Biochemist: The target is thiamine-phosphate synthase from a Fulvivirga species: MSKDDIRLCLVTDETMYKDEDHLAHIVSSAVAGGVTMVQLREKTADTKSKIRKGLLLKKVLYTSSVPLIINDDVEVALTVDAEGVHLGQSDMPVNEARKLLGKDKIIGISVESKAHAIEANSLPVDYVGLSPVFQTGTKKDIATPLHLEGVREITELSHHHAMGIGGIHLQNAAEVVRAGADGIAVVSYLMQATDVKEAARCMKEAIEKECI

The starting nanobody, numbered sequentially along its chain: EVQLLESGGGLVQAGDSLRLSCAASGRTDDILAMGWFRQAPGKEREFVAAIILEVGITYYADSVKGRFTISRDNAKNTVYLQMNSLKPEDTAIYYCAARTWTSVGSPGSRGIYGYWGQGTQVTVSS

Here is the predicted structure of the unmutated complex.
Amino acid sequence: MSKDDIRLCLVTDETMYKDEDHLAHIVSSAVAGGVTMVQLREKTADTKSKIRKGLLLKKVLYTSSVPLIINDDVEVALTVDAEGVHLGQSDMPVNEARKLLGKDKIIGISVESKAHAIEANSLPVDYVGLSPVFQTGTKKDIATPLHLEGVREITELSHHHAMGIGGIHLQNAAEVVRAGADGIAVVSYLMQATDVKEAARCMKEAIEKECI
Amino acid sequence: EVQLLESGGGLVQAGDSLRLSCAASGRTDDILAMGWFRQAPGKEREFVAAIILEVGITYYADSVKGRFTISRDNAKNTVYLQMNSLKPEDTAIYYCAARTWTSVGSPGSRGIYGYWGQGTQVTVSS
Repeated sequence: MSKDDIRLCLVTDETMYKDEDHLAHIVSSAVAGGVTMVQLREKTADTKSKIRKGLLLKKVLYTSSVPLIINDDVEVALTVDAEGVHLGQSDMPVNEARKLLGKDKIIGISVESKAHAIEANSLPVDYVGLSPVFQTGTKKDIATPLHLEGVREITELSHHHAMGIGGIHLQNAAEVVRAGADGIAVVSYLMQATDVKEAARCMKEAIEKECI
Repeated sequence: EVQLLESGGGLVQAGDSLRLSCAASGRTDDILAMGWFRQAPGKEREFVAAIILEVGITYYADSVKGRFTISRDNAKNTVYLQMNSLKPEDTAIYYCAARTWTSVGSPGSRGIYGYWGQGTQVTVSS
């Protein structure tokens, strides 16, 4: 995996599409616009539904080099033969996931603090997701945003490629990359866009001006 | 509730080809994937190939890549294993296997396949 694979990630949300055809259209349009990674994130779906959607996206992504990442569920990733997984701090331990997936599959891990980033330096992961960069909700249990200084601090000490996520939209994305992130992940910016292809193109262009 | 019927085994010489078939009947709408395992005398049953029926994605053991091809005919609920360039070490009982949408895990993991055929003998003489 290269840092270019995490340049622009679409993370799906089950509340932002109507059906499987709509999901496939969003993902196909996002890839056509320049998305470099797709993460299937289904927090409330049962296992059969996650597998169906994973297989659907494998088919959509078949002719591109865009990897499919499954959020949280290592066994679903194995079942559909996804290119990788993204894990949170309370999901399956990374070392266990690496044993199941093998050396060639992508593993990303969420990092919410400097302590998480330091710990991740000794883990067999391919990238870290810096989460959340900006304020994304109003609930009292939401992790404290890292802000641009947190992004800078973590990217300076991290041994892994870094992708920023949380509250990122066109107006602030370039600053996240300028602070040291190798790429960004977005949800609503793409999932709810009127023209997904054009939205992806604009975002890709904005962040690539800041990449080395 | 799923029955699997293999056919196509036999005795061949090294370098020959064979085609195995496996027809599924019963509750076939529950099947996610079908595949083939093989068991040589004195060895554990090992993965050969699998195919995801709905989308046609295939998986192969390293020992058969480039020589074996799995395919499907969904209208007949049948999968095929085309075995080319056969070697004496391919000699085994070949089992068709099926897994349902409720099983999860790597396509090569024997334990996730809940339905098995009775097997068909393939013998490759030198």

Structural biologist: Every structure and effect here is computed rather than measured, with outcomes drawn from comparing predicted interfaces.

Biochemist: How does the binder swap Ile52Val alter the interaction with the target?

Structural biologist: The predicted interaction is enhanced, and this candidate becomes the running best. In CDR2, valine rests against the target's helical Leu55, as isoleucine does. The binder's Ile57 now reaches Leu55 too, and its Pro107 meets the target's Asp81. Losing one carbon may let the neighbouring residues settle closer.

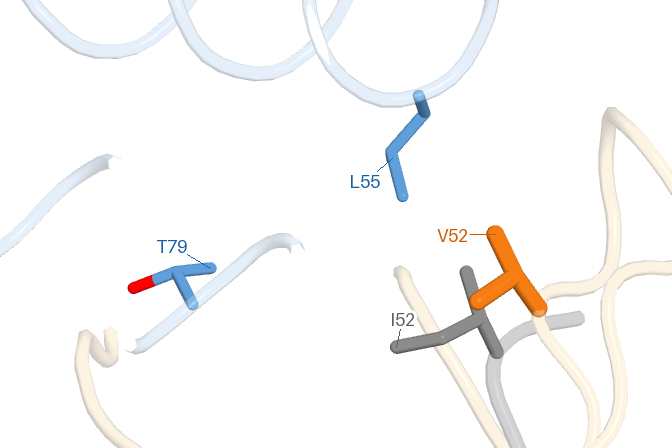
Ile52Val near the target's Leu55 and Thr79, with the old side chain gray, the new one orange and target residues blue. These views use one predicted model apiece and draw its polar contacts as dashes; the discussion ignores those that don't recur across predictions.

Biochemist: Would Ile57His bind more weakly than the running best, or more strongly?

Structural biologist: Much more weakly, by prediction, with no reliable docked arrangement. Ile57 in CDR2 lies against the target's Leu55, Lys58 and Lys59. A polar imidazole is probably a poor partner for leucine and the greasy stems of those lysines.

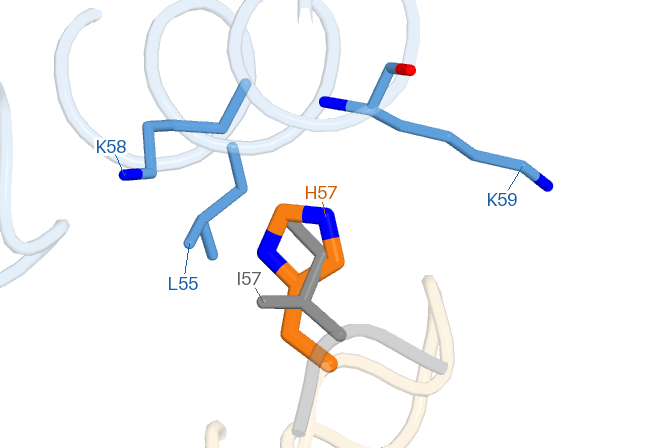
Ile57His with the target's Leu55, Lys58 and Lys59.

Biochemist: Do Glu54Leu and Gly105Arg together make the binder stickier?

Structural biologist: No, far less sticky in the prediction, and its placement becomes uncertain. In the running best, Glu54 in CDR2 forms a salt bridge with the target's Arg52, while the backbone of Gly105 in CDR3 hydrogen-bonds to the target's Thr79. One swap removes a charge pair and the other adds bulk at a close approach, so either could be responsible.

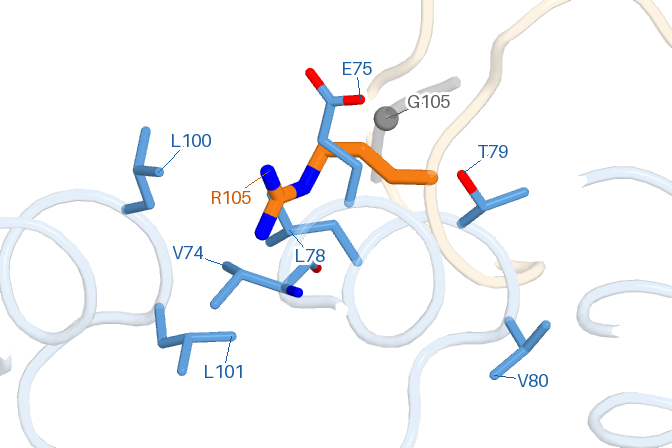
Gly105Arg laid onto the earlier design's pose, near target residues including Glu75, Leu78, Thr79 and Val80.

Biochemist: If we introduce Gly105Asp alone, should we expect improvement?

Structural biologist: No, expect a steep decline, with no dependable binding position. Having no side chain, glycine can bring its backbone close to the target's Thr79 and adopt angles other residues resist. Aspartate may crowd that spot or distort the loop.

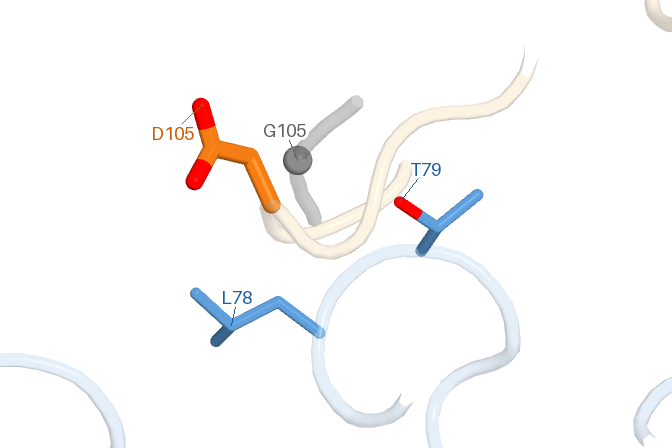
Gly105Asp laid onto the earlier design's pose, beside the target's Leu78 and Thr79.

Biochemist: Can you tell me whether Arg99Ser improves or worsens binding?

Structural biologist: It is predicted to worsen it. Arg99 in CDR3 only grazes the target's Thr79, and serine makes no lasting contact. The binder's Val55 gains packing on the target's Leu55, but Ile57 loses it, and Pro107 leaves the target's Asp81. Perhaps serine is too short to support the loop.

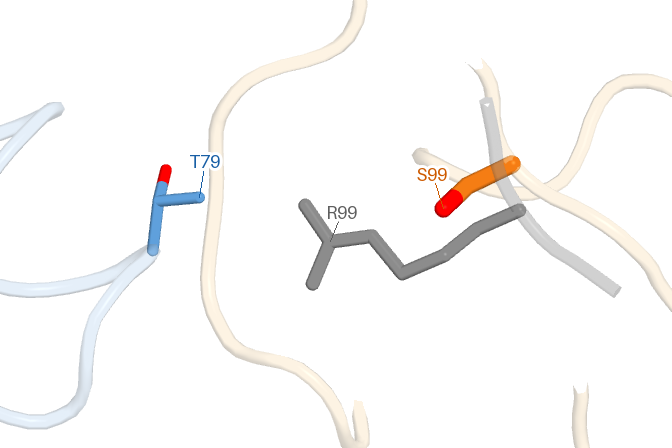
Arg99Ser with the target's Thr79.

Biochemist: What does Tyr59Phe do to the interaction?

Structural biologist: The modelled interaction is diminished. The binder's Tyr59, in CDR2, leans on the target's loop residue Asp81 and hydrogen-bonds to the backbone of Val80. Phenylalanine keeps the packing but lacks the hydroxyl, which suggests that the hydrogen bond matters.

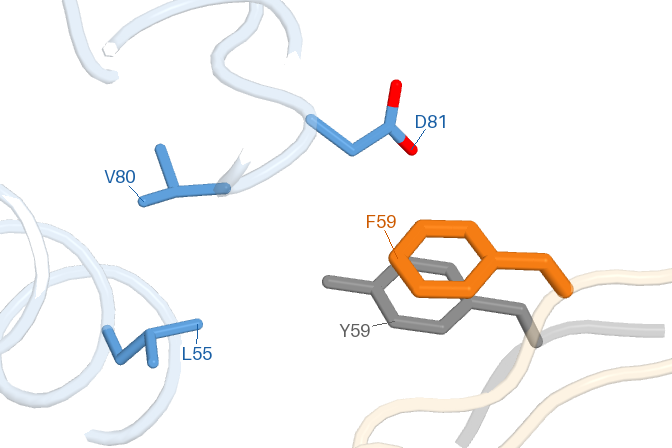
Tyr59Phe with the target's Leu55, Val80 and Asp81.

Biochemist: Would Tyr59Asp with Ser106Ala bind more weakly or more strongly?

Structural biologist: Far more weakly, the prediction says, and no convincing complex emerges. Aspartate gives up the tyrosine's ring and hydroxyl and brings negative charge toward the target's Asp81. Ser106 in CDR3 merely brushes the target's Leu78, so I suspect the aspartate, though this pair cannot establish that.

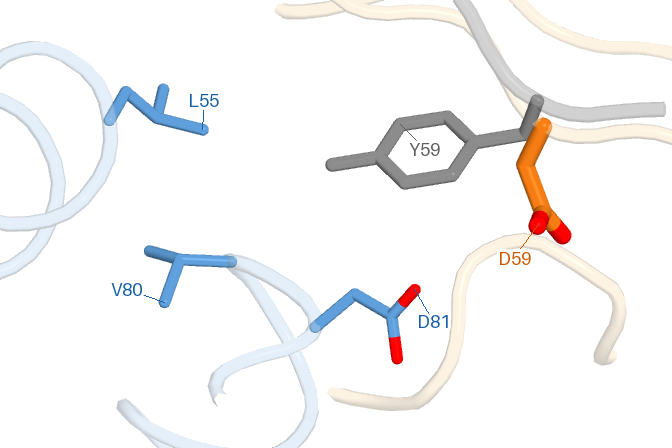
Tyr59Asp with the target's Leu55, Val80 and Asp81.

Biochemist: Does combining Ile57Phe and Tyr59Arg make the binder stickier?

Structural biologist: No, about equally sticky as modelled, so the running best stays. Phe57 covers the target's Leu55, Lys58 and Lys59, just as isoleucine does. Arg59 trades the tyrosine's contacts for a salt bridge with the target's Asp81. Meanwhile, the binder's Val55 loses a backbone hydrogen bond to the target's Lys59, and Pro107 loses its hold on Asp81. Gains and losses may cancel.

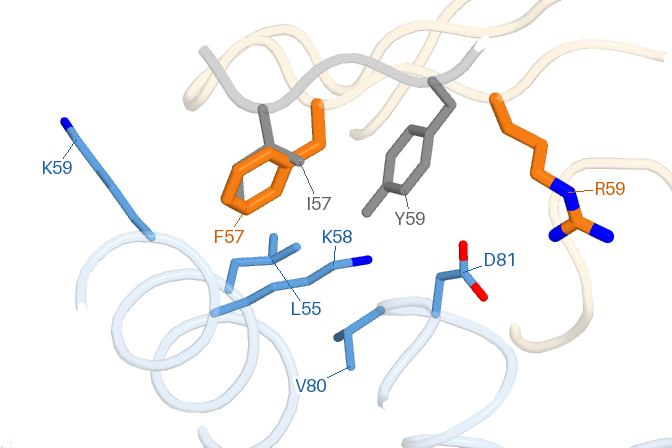
Ile57Phe and Tyr59Arg with the target's Leu55, Lys58, Lys59, Val80 and Asp81.

Biochemist: With Ile57Trp and Gly105Val, should we expect the binder to improve?

Structural biologist: No, expect a large decline, and the candidate cannot be placed with confidence. Tryptophan may be too big for isoleucine's patch on the target's Leu55, Lys58 and Lys59, while branched valine may disturb the backbone bond to Thr79. Every replacement of Gly105 so far accompanies a sharp drop, so tryptophan need not be at fault.

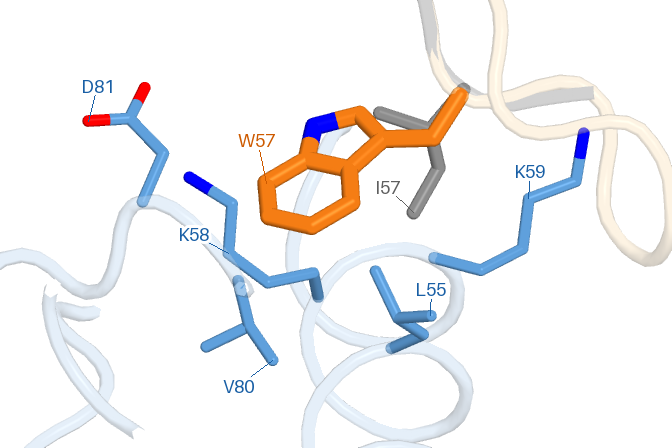
Ile57Trp laid onto the earlier design's pose, with the target's Leu55, Lys58, Lys59, Val80 and Asp81.

Biochemist: Does Tyr59Asp by itself improve or worsen binding?

Structural biologist: It greatly worsens predicted binding, again leaving no trustworthy pose. This swap therefore suffices for a collapse without Ser106Ala. Losing tyrosine's contacts with the target's Val80 and Asp81 probably combines with repulsion between the two aspartates.

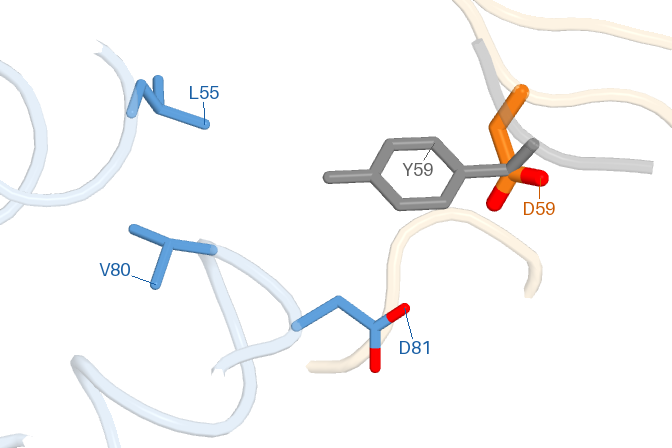
Tyr59Asp alone, beside the target's Leu55, Val80 and Asp81.

Biochemist: How does Ser103Ile alter the interaction?

Structural biologist: The computed interaction is sharply diminished. Ser103 in CDR3 has only a glancing contact with the target's Thr79, and isoleucine keeps no consistent contact, although the binder's Val55 gains packing on the target's Leu55. These contacts do not explain so large a loss.

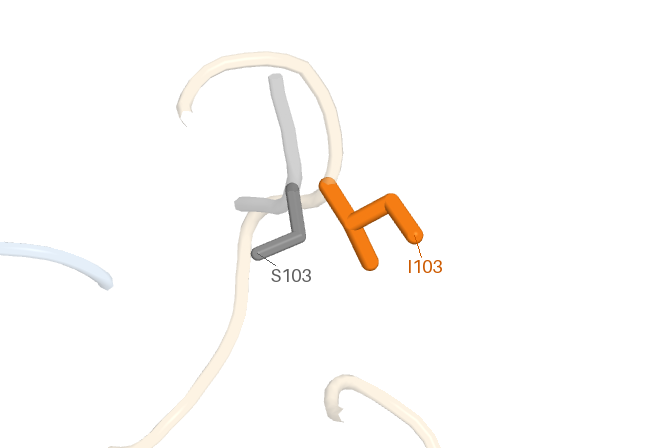
Ser103Ile, with no target residue close enough to be drawn.

Biochemist: Would Val104Thr bind more weakly than the running best, or more strongly?

Structural biologist: More strongly, according to the prediction, and the swap is carried forward. Val104 in CDR3 sits against the target's helical Glu75. Threonine has nearly the same shape and keeps that packing, while adding a hydrogen bond to Glu75. A hydroxyl plausibly suits this acidic neighbour better than a methyl does.

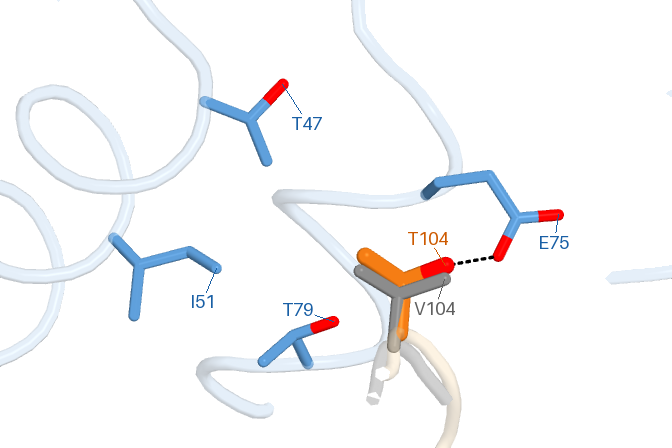
Val104Thr with the target's Thr47, Ile51, Glu75 and Thr79.

Biochemist: Do Glu54Leu and Gly56Asp make this binder stickier?

Structural biologist: Yes, stickier in the prediction, and both join the running best. Leu54 gives up the salt bridge with the target's Arg52 and instead packs against Arg52, Leu55 and Leu56. The binder's Val55 also reaches Leu56, and Ile57 settles against the target's Lys58. Position 56 in CDR2 makes no stable contact as either glycine or aspartate. Broader hydrophobic coverage is a plausible cause, but neither swap is isolated. The result also points to Gly105Arg as the likelier problem in the earlier pairing with Glu54Leu.

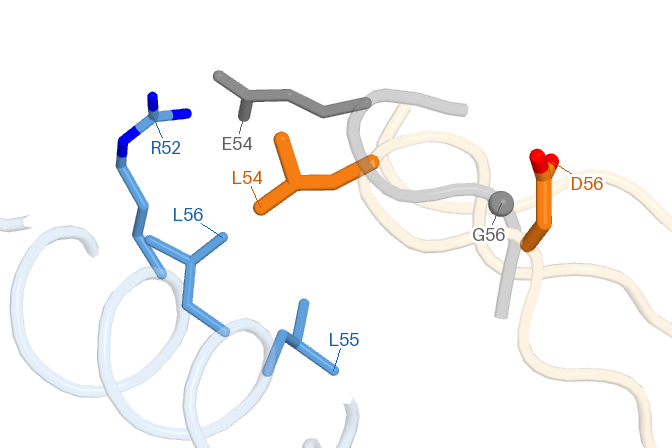
Glu54Leu and Gly56Asp with the target's Arg52, Leu55 and Leu56.

Biochemist: If we introduce Pro107Arg, should we expect improvement?

Structural biologist: No, expect a severe decline, with no well-defined docking. Pro107 in CDR3 rests on the target's Asp81. Arginine might seem a natural partner for that acid, but proline's compact, rigid ring probably shapes the loop in a way that a long, flexible side chain cannot.

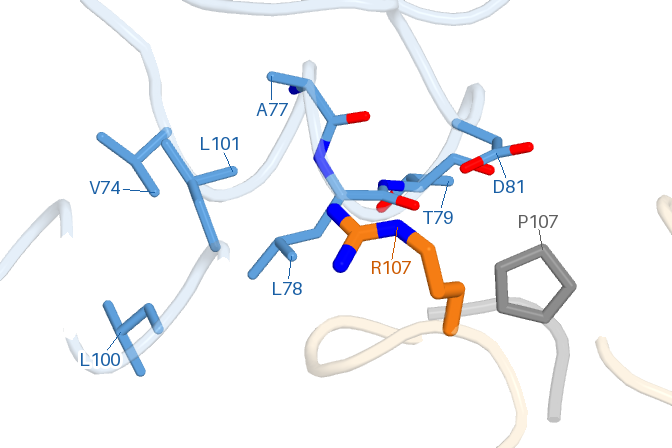
Pro107Arg laid onto the earlier design's pose, near target residues including Leu78, Thr79 and Asp81.

Biochemist: Can you tell me whether Arg99Gln improves or worsens binding?

Structural biologist: It improves predicted binding and is kept. Like arginine, glutamine only skims the target's Thr79, but the binder's Tyr59 gains a hydrogen bond to the target's Asp81. The benefit looks indirect: glutamine may retain enough length to support the loop, unlike serine, while shedding arginine's charge and some bulk.

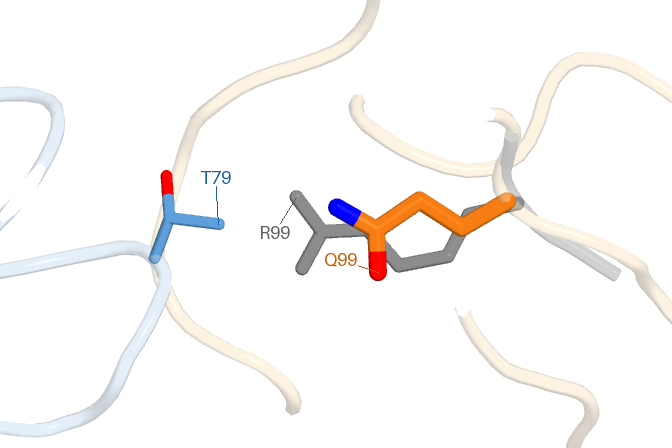
Arg99Gln with the target's Thr79.

Biochemist: Which design is best overall?

Structural biologist: That last candidate, carrying Ile52Val, Glu54Leu, Gly56Asp, Arg99Gln and Val104Thr. Its predicted binding is far better than that of the starting design, and its interface is modelled with confidence.

Its sequence is: EVQLLESGGGLVQAGDSLRLSCAASGRTDDILAMGWFRQAPGKEREFVAAIVLLVDITYYADSVKGRFTISRDNAKNTVYLQMNSLKPEDTAIYYCAAQTWTSTGSPGSRGIYGYWGQGTQVTVSS

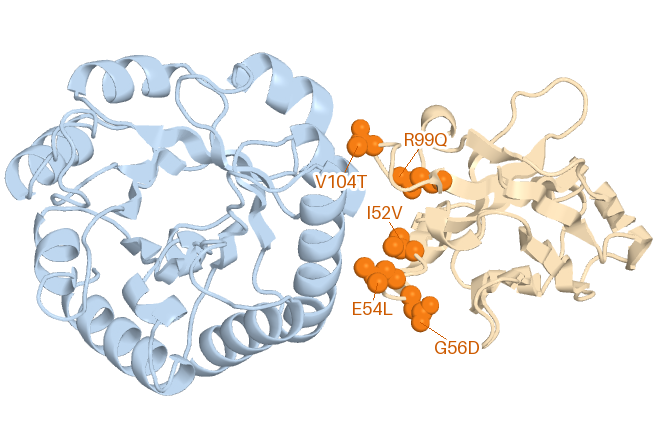
The whole final complex, with the target pale blue, the binder pale orange and side chains that differ from the start as orange spheres.

Biochemist: What does this target want from a binder?

Structural biologist: The predictions favor hydrophobic cover for its helical face. The binder's Val52, Leu54 and Val55 gather around the target's Leu55, the latter two also reaching Leu56, while Ile57 lies on Lys58. The binder's Trp101 covers the target's Lys48, Ile51 and Arg52, and Leu32 in CDR1 meets Ile51, though no candidate varies those two binder residues.

Beside that face, they favor well-placed hydrogen bonds: from the binder's Thr104 to the target's Glu75, from the Gly105 backbone to Thr79, and from Tyr59 to Asp81. Arginine at binder position 59 appears tolerable, at least alongside Phe57. In CDR3, they favor keeping glycine at 105, proline at 107 and serine at 103, with glutamine at 99.

On the binder, they argue against histidine at 57, aspartate or phenylalanine at 59, serine at 99, isoleucine at 103, arginine at 107 and added side chains at 105. Here, complementary charge alone appears a poorer guide than close packing and a loop that keeps its shape.